# Fitting a nanobody to L-rhamnose mutarotase

An isoleucine, branched and hydrophobic, sits among prolines and polar residues in a loop of bacterial L-rhamnose mutarotase, our target.

Target sequence: MLRKAFVMSVFPDSHDEYQRRHNPIWPELAEVLKNHGAHHYSIFLDKQRNLLFGYVEVESEARWEAIAQTDVCQRWWKHMGDVMPSNPDNSPISDALDPVFYLD

Starting nanobody: EVQLVESGGRLVRTGGSLRLSCAASGSTENIVEMGWFRQAPGKEREVVALITRNGISTWHADFVKGRFTISRDNAKNTVYLQMNSLKPEDTAVYYCAAFDLRLIKQYWGQGTQVTVSS

In silico complex, binder last:
């Protein structure tokens, strides 16, 4: 299992809406994530800095990357575009975080 | 390091228009977002508008929606704030800001004064 962490941002007035859209996420998106081997997916909000910290465990980097090509993920990204900064392909602007500690 | 240079602030009448510019230079490859903040006398600095590096995603504060528009010239690495229908309460020092997500660091310009007369 590969552990992945990343940071994103959310617009200053969109904290509650971001949370509302994730509780729950679309059932079809949840199924795509699970079917591509994603586990223990958590997102945490720093309200003062408007930052989102994501953590997910994935079975395979290739299967994780394939999620981006699915229709439901593309639609989800477009749906989220009014609450957070995004790239030209609608994906969230993000940066990977380095692992520095793990305790089993 | 990133340097931000604002220009365009001046005195204008109520109802008038003004365009602010901010040129970014230096190590800008990790800047993911730029924007404008303002600080009026006796008030805290507040965010006015934000734009992503690619220029596609924008955000505007409610108190300026319909009046101010942020835009970007990627070729010149310059961000603009078009300010229409100006009101006396828009009087403030306007600061350009740039955010590096990798460093979790905000860079600031020196500010440009906008004064809206009654």
């Amino acid at each position: 299992m590969l552990r992945k962490a990343f940071v994103m941002s959310v617009f200053p007035d969109s904290h509650d809406e971001y949370q509302r859209r994730h509780n729950p996420i679309w059932p079809e998106l949840a199924e795509v994530l699970k079917n591509h081997g994603a586990h223990h997916y958590s997102i945490f909000l720093d309200k003062q800095r408007n930052l989102l910290f994501g953590y997910v465990e994935v079975e395979s980097e290739a299967r994780w990357e394939a999620i981006a090509q699915t229709d439901v993920c593309q639609r989800w990204w477009k749906h989220m575009g009014d609450v957070m900064p995004s790239n030209p392909d609608n994906s969230p602007i993000s940066d990977a975080l380095d692992p520095v500690f793990y305790l089993d | 390091e990133v340097q931000l240079v604002e220009s365009g602030g001046r005195l204008v009448r109520t109802g008038g228009s003004l365009r602010l510019s901010c040129a970014a230079s230096g190590s800008t490859e990790n800047i993911v977002e730029m924007g404008w903040f303002r600080q009026a006398p006796g008030k805290e600095r507040e965010v006015v508008a934000l734009i992503t590096r690619n220029g596609i995603s924008t955000w505007h504060a409610d108190f300026v929606k319909g009046r101010f528009t942020i835009s970007r010239d990627n070729a010149k690495n310059t961000v603009y704030l078009q300010m229409n229908s100006l009101k006396p309460e828009d009087t403030a020092v306007y600061y350009c800001a740039a955010f590096d997500l990798r460093l979790i660091k905000q860079y600031w310009g020196q500010g440009t004064q906008v004064t809206v007369s009654s």

Every complex described here is a model, and every binding outcome is a prediction rather than a measurement. Numbering runs sequentially along each chain and follows no antibody scheme. Each variant adds substitutions to the incumbent, the best binder so far, and is compared with it. The starting nanobody has no reliably modelled position on the target.

## Across the binding loops

Problem: What does p.Ser57Arg + p.Ile104Phe do, adding a positive charge to CDR2 and an aromatic ring to CDR3?

Solution: The variant scores below the start. Neither design docks convincingly, so contacts cannot explain the difference.

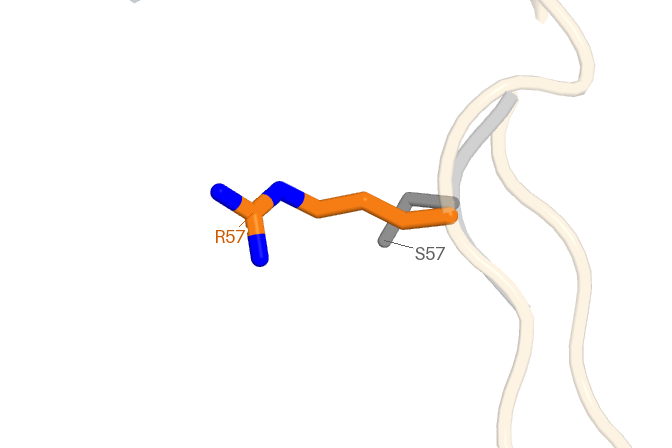
Binder p.Ser57Arg, with the old binder laid onto the new pose, shows the old side chain in gray and the new in orange, while target residues, blue elsewhere, are too distant to draw. Throughout, dashed lines are the polar contacts of just the one model drawn; the text counts only contacts that most of the models share.

Problem: How does p.Ile104Phe fare alone?

Solution: It is predicted to be deleterious. Placement remains uncertain, but phenylalanine is disfavored here even without the accompanying arginine.

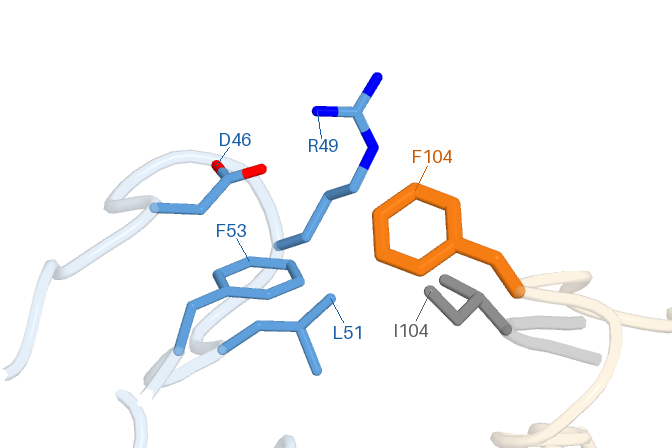
Binder p.Ile104Phe is shown with target Asp46, Arg49, Leu51 and Phe53.

Problem: What follows from p.Asn54Ile, which trades a polar CDR2 amide for a hydrocarbon?

Solution: The result is a predicted loss. With no dependable pose before or after, its cause stays open.

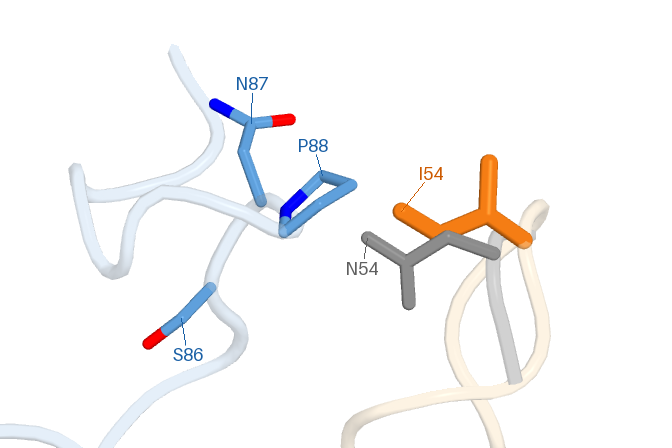
Binder p.Asn54Ile appears beside target Ser86, Asn87 and Pro88.

Problem: What happens when p.Val32Ala shortens a CDR1 side chain?

Solution: This variant scores below the start. Alanine offers less hydrophobic surface, although neither model is secure enough to confirm that explanation.

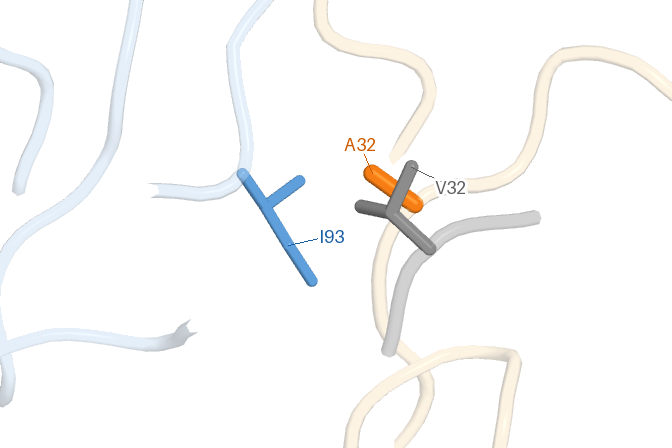
Binder p.Val32Ala is drawn with target Ile93.

## CDR3 and the target's strands

Problem: How does p.Arg102Lys, exchanging one positive side chain for another, compare?

Solution: It is predicted to be beneficial and is carried forward. A credible pose emerges, with binder Lys102 against target Asp95. Lysine's smaller charged tip may fit more easily beside this acidic loop residue.

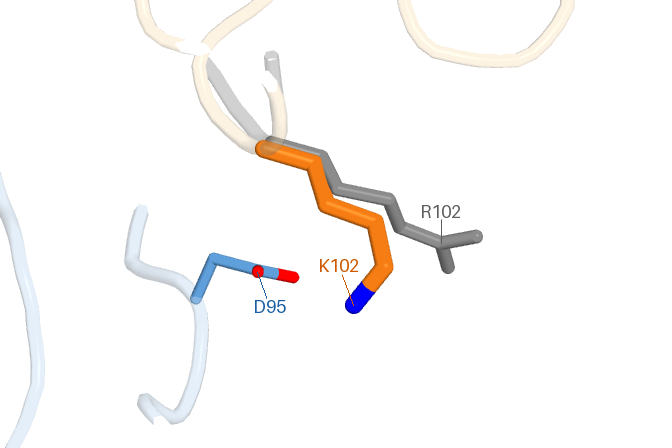
Binder p.Arg102Lys appears with target Asp95.

Problem: What does a neighboring positive charge, p.Leu101Lys, bring?

Solution: It brings a large predicted loss. Binder Leu101 rests against target Val7, Ile93, Ser94 and Asp95, whereas the variant has no reliable placement. Burying a charge beside valine and isoleucine probably costs more than the nearby aspartate repays.

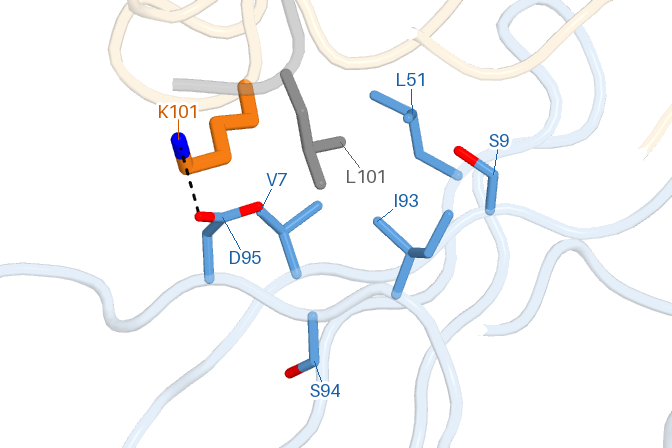
Binder p.Leu101Lys is shown among target Val7, Leu51, Ile93 and Asp95.

Problem: How does a negative charge, p.Ile104Glu, fare in this loop?

Solution: The variant scores far below the incumbent. Binder Ile104 touches target Leu51 and Phe53, and with glutamate the pose becomes uncertain. These hydrophobic partners likely cannot compensate a carboxylate for the water it sheds.

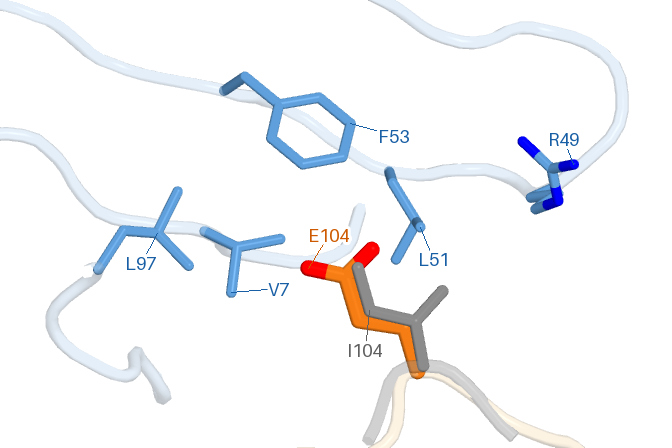
Binder p.Ile104Glu, laid onto the earlier design's pose, appears with target Val7, Arg49, Leu51, Phe53 and Leu97.

## Around the proline-rich loop

Problem: What is the effect of p.Ile56Tyr in CDR2?

Solution: It yields a predicted gain and joins Lys102 in the incumbent. Both side chains contact target Pro88, and binder Ser57 now also meets target Pro85. Aromatic faces often pack well against proline rings, which may explain the preference.

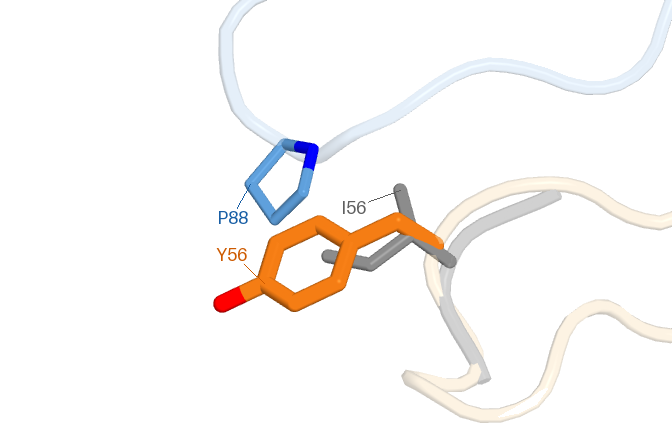
Binder p.Ile56Tyr is drawn beside target Pro88.

Problem: How do the hydrophobic exchanges p.Leu50Phe + p.Leu101Ile perform?

Solution: Together they are predicted to be strongly deleterious. In the incumbent, binder Leu50 contacts target Pro12, while binder Leu101 contacts target Val7, Ser94 and Asp95. The variant no longer docks convincingly. Shape seems to matter alongside hydrophobicity, though either substitution could be responsible.

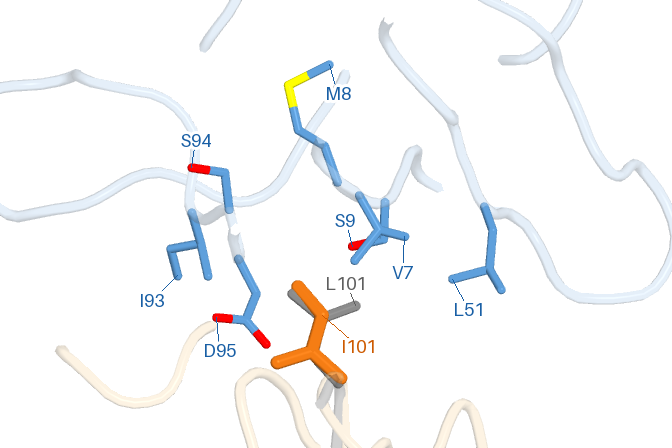
Binder p.Leu101Ile appears among target Val7, Ile93, Ser94 and Asp95.

## CDR1, CDR3 and the target's first strand

Problem: What comes of removing two CDR1 charges with p.Glu29Ser + p.Glu33Tyr?

Solution: The pair scores below the incumbent. Binder position 29 makes no consistent contact in either form. Binder Glu33 only grazes target Pro85, whereas Tyr33 packs against and hydrogen-bonds to target Ser9. Binder Leu101 picks up target Met8 and Ile93, but binder Ile104 loses target Leu51. New contacts do not guarantee a better design.

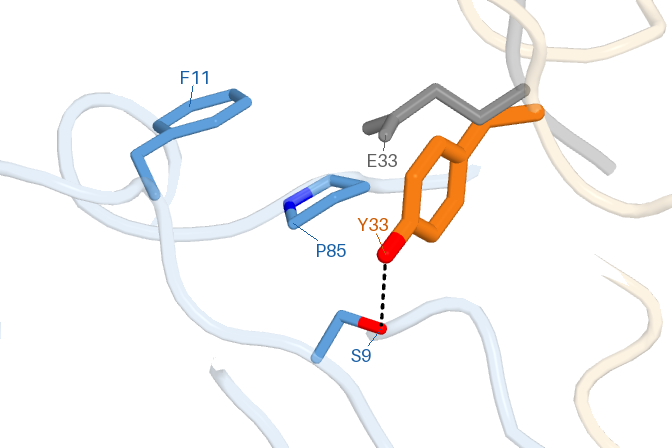
Binder p.Glu33Tyr is shown with target Ser9, Phe11 and Pro85.

Problem: What does p.Glu33Tyr do by itself?

Solution: It gives a predicted loss. The tyrosine merely brushes target Ser9 and Pro85. Binder Leu101 gains target Ile93 while binder Ser57 parts from target Pro85, suggesting that the ring shifts the interface without adding much of its own.

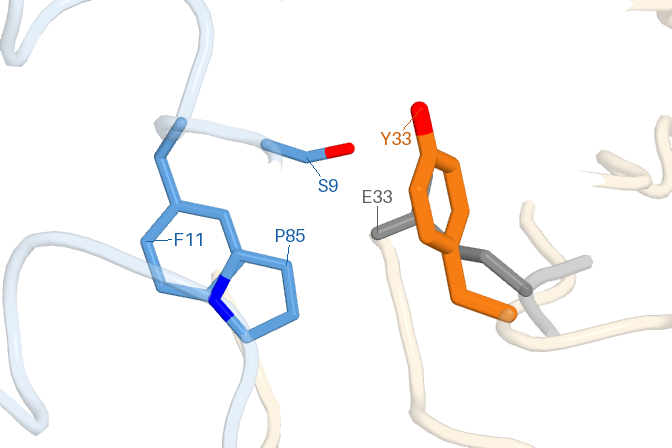
Binder p.Glu33Tyr alone is drawn near target Ser9, Phe11 and Pro85.

Problem: How does p.Leu101Lys behave now that the binder carries Tyr56?

Solution: It again scores far below the incumbent. Leucine's packing against target Val7, Ser94 and Asp95 gives way to an uncertain pose, consistent with a site that accommodates charge poorly.

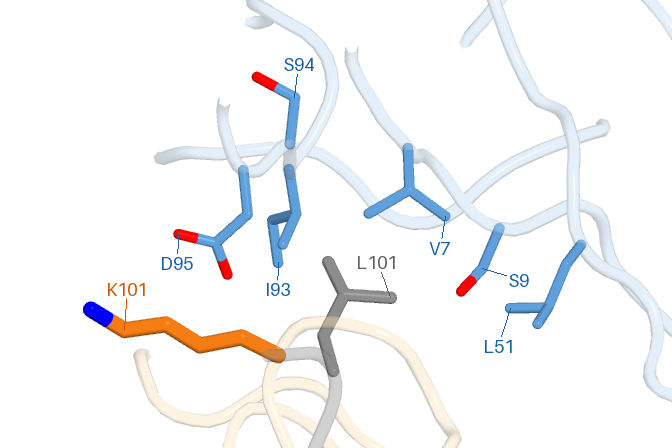
Binder p.Leu101Lys, laid onto the earlier design's pose, appears with target Val7, Ile93, Ser94 and Asp95.

Problem: What happens when p.Val32Leu lengthens a CDR1 side chain?

Solution: A large predicted loss follows. Binder Val32 sits against target Ile93, but the leucine variant cannot be placed reliably. Since alanine is also disfavored, albeit in the starting design, this position may need something close to valine's size.

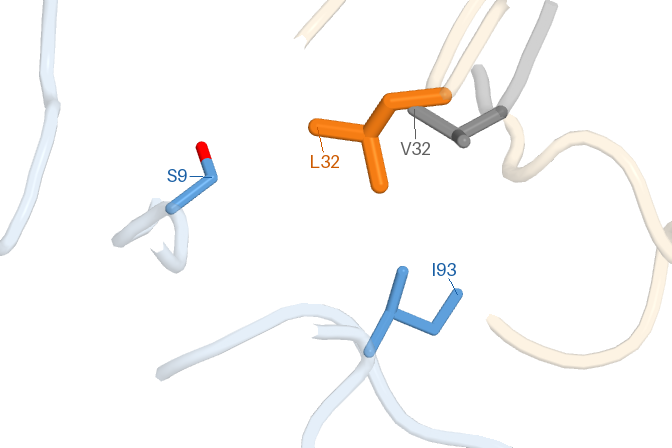
Binder p.Val32Leu is shown with target Ser9 and Ile93.

## The CDR2 and CDR3 contact patches

Problem: Where does the CDR2 pair p.Thr52Ala + p.Ser57Tyr rank?

Solution: It scores far below the incumbent. Binder Thr52 spans target Pro85 and Ile93, and binder Ser57 also touches that proline. The variant lacks a trustworthy pose, perhaps through lost threonine packing, an ill-fitting tyrosine, or both.

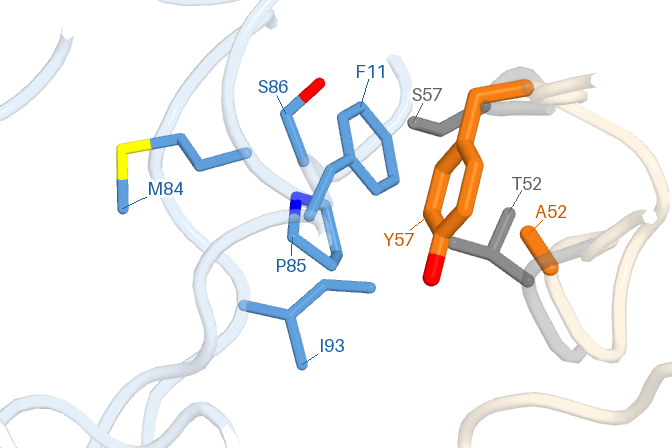
Binder p.Thr52Ala + p.Ser57Tyr appears with target Phe11, Met84, Pro85, Ser86 and Ile93.

Problem: What does the reversion p.Lys102Arg do in this background?

Solution: It is predicted to be deleterious. Arginine keeps lysine's contact with target Asp95 and even adds a salt bridge to it. The contacts do not explain the result, but both directions of the exchange favor lysine.

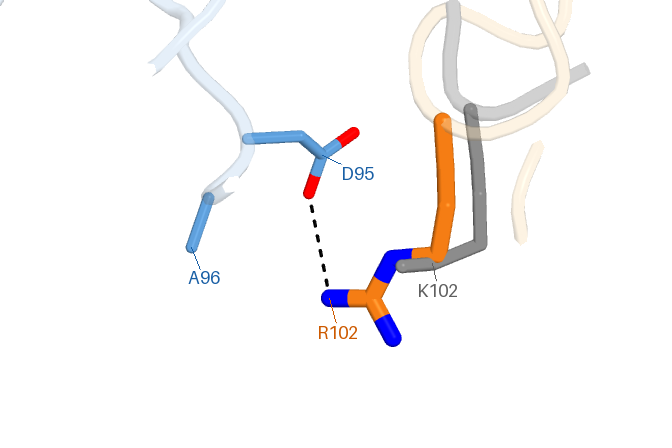
Binder p.Lys102Arg is drawn with target Asp95 and Ala96.

Problem: How does p.Met34Leu + p.Ile104Leu compare?

Solution: It scores above the incumbent and replaces it. Binder position 34, in CDR1, has no persistent target contact either way. Binder Ile104 touches target Arg49, Leu51 and Phe53, whereas Leu104 meets target Val7, a suitably hydrophobic partner. Binder Ser57 gains a hydrogen bond to the backbone of target Ser86, and binder Asn54 leaves target Pro88. Neither substitution can be credited separately.

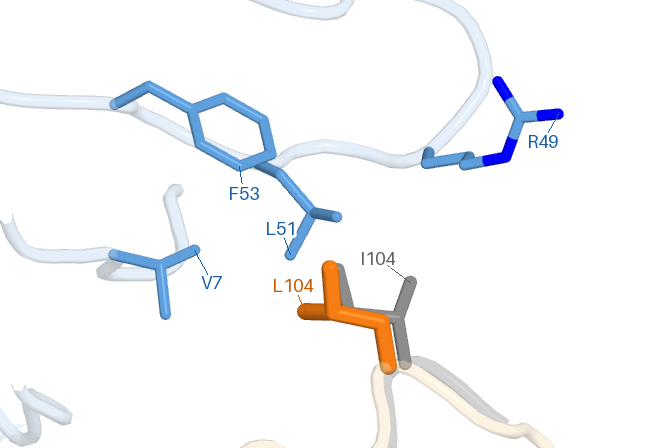
Binder p.Ile104Leu is shown among target Val7, Arg49, Leu51 and Phe53.

Problem: What results from enlarging two side chains with p.Ser57Leu + p.Phe99Trp?

Solution: The predicted loss is large. Binder Ser57 contacts target Pro85 and Ser86, and binder Phe99 in CDR3 lies against target Leu51. The variant has no dependable placement. Leucine's side chain cannot hydrogen-bond and tryptophan may crowd its neighbors, but the effects cannot be separated.

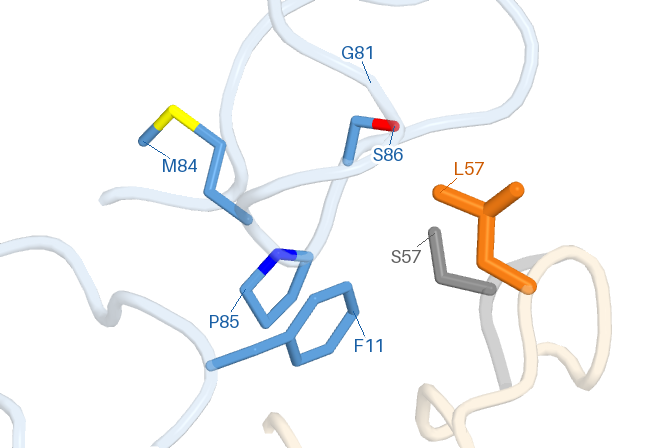
Binder p.Ser57Leu appears near target Gly81, Met84, Pro85 and Ser86.

Problem: What does p.Ser57Arg do on its own?

Solution: It is predicted to be beneficial and is retained. Like serine, arginine touches target Pro85. In place of the bond to the backbone of target Ser86, it hydrogen-bonds to target Ser86 and Asn90, and reaches target Gly81 for packing and a backbone hydrogen bond. Binder Asn54 takes over the Ser86 backbone bond, while binder Tyr56 loses its contact with target Asn87 and its hydrogen bond to target Asn90. Arginine's length and multiple donors plausibly suit this polar patch. Its earlier loss involves Phe104 and a different background.

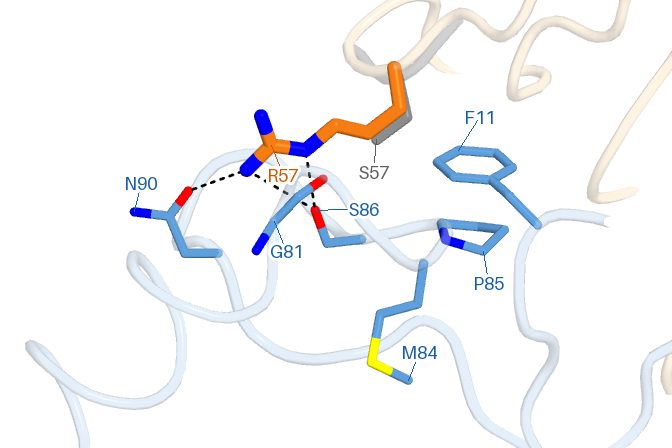
Binder p.Ser57Arg is drawn with target Gly81, Pro85, Ser86 and Asn90.

## The whole interface

The best design carries p.Met34Leu + p.Ile56Tyr + p.Ser57Arg + p.Arg102Lys + p.Ile104Leu. It scores far above the start and has a confidently predicted interface.

Final sequence: EVQLVESGGRLVRTGGSLRLSCAASGSTENIVELGWFRQAPGKEREVVALITRNGYRTWHADFVKGRFTISRDNAKNTVYLQMNSLKPEDTAVYYCAAFDLKLLKQYWGQGTQVTVSS

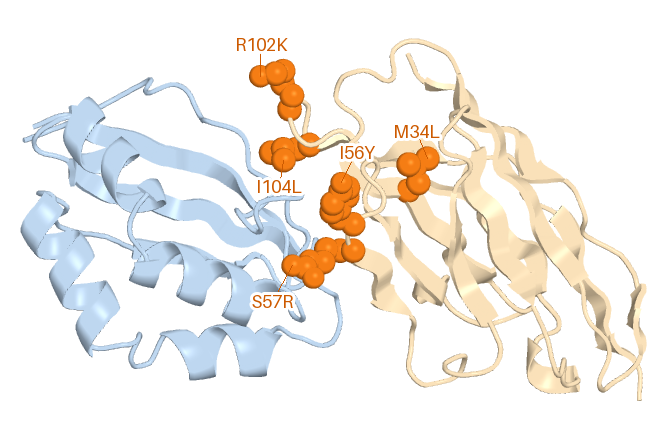
The final complex shows the target in pale blue and the binder in pale orange, with side chains that differ from the start as orange spheres.

The predictions favor closely fitted hydrophobic side chains over the target's strands and Ile93. Binder Leu101 and Leu104 cover target Val7, binder Phe99 meets target Leu51, and binder Val32, Thr52 and Leu101 gather around target Ile93. Binder Val47, Leu50 and Trp59 cover target Pro12, though none is tested alone. Target Asp13 accepts a hydrogen bond from that tryptophan but lies near the like charge of binder Asp62.

Along the target's proline-rich stretch, the models prefer an aromatic binder Tyr56 against target Pro88, the long hydrogen-bond donor of binder Arg57 toward target Gly81, Ser86 and Asn90, and binder Lys102 in a salt bridge with target Asp95.

In the binder, they disfavor lysine at 101, glutamate or phenylalanine at 104, tyrosine at 33, isoleucine at 54, and either shrinking or enlarging Val32.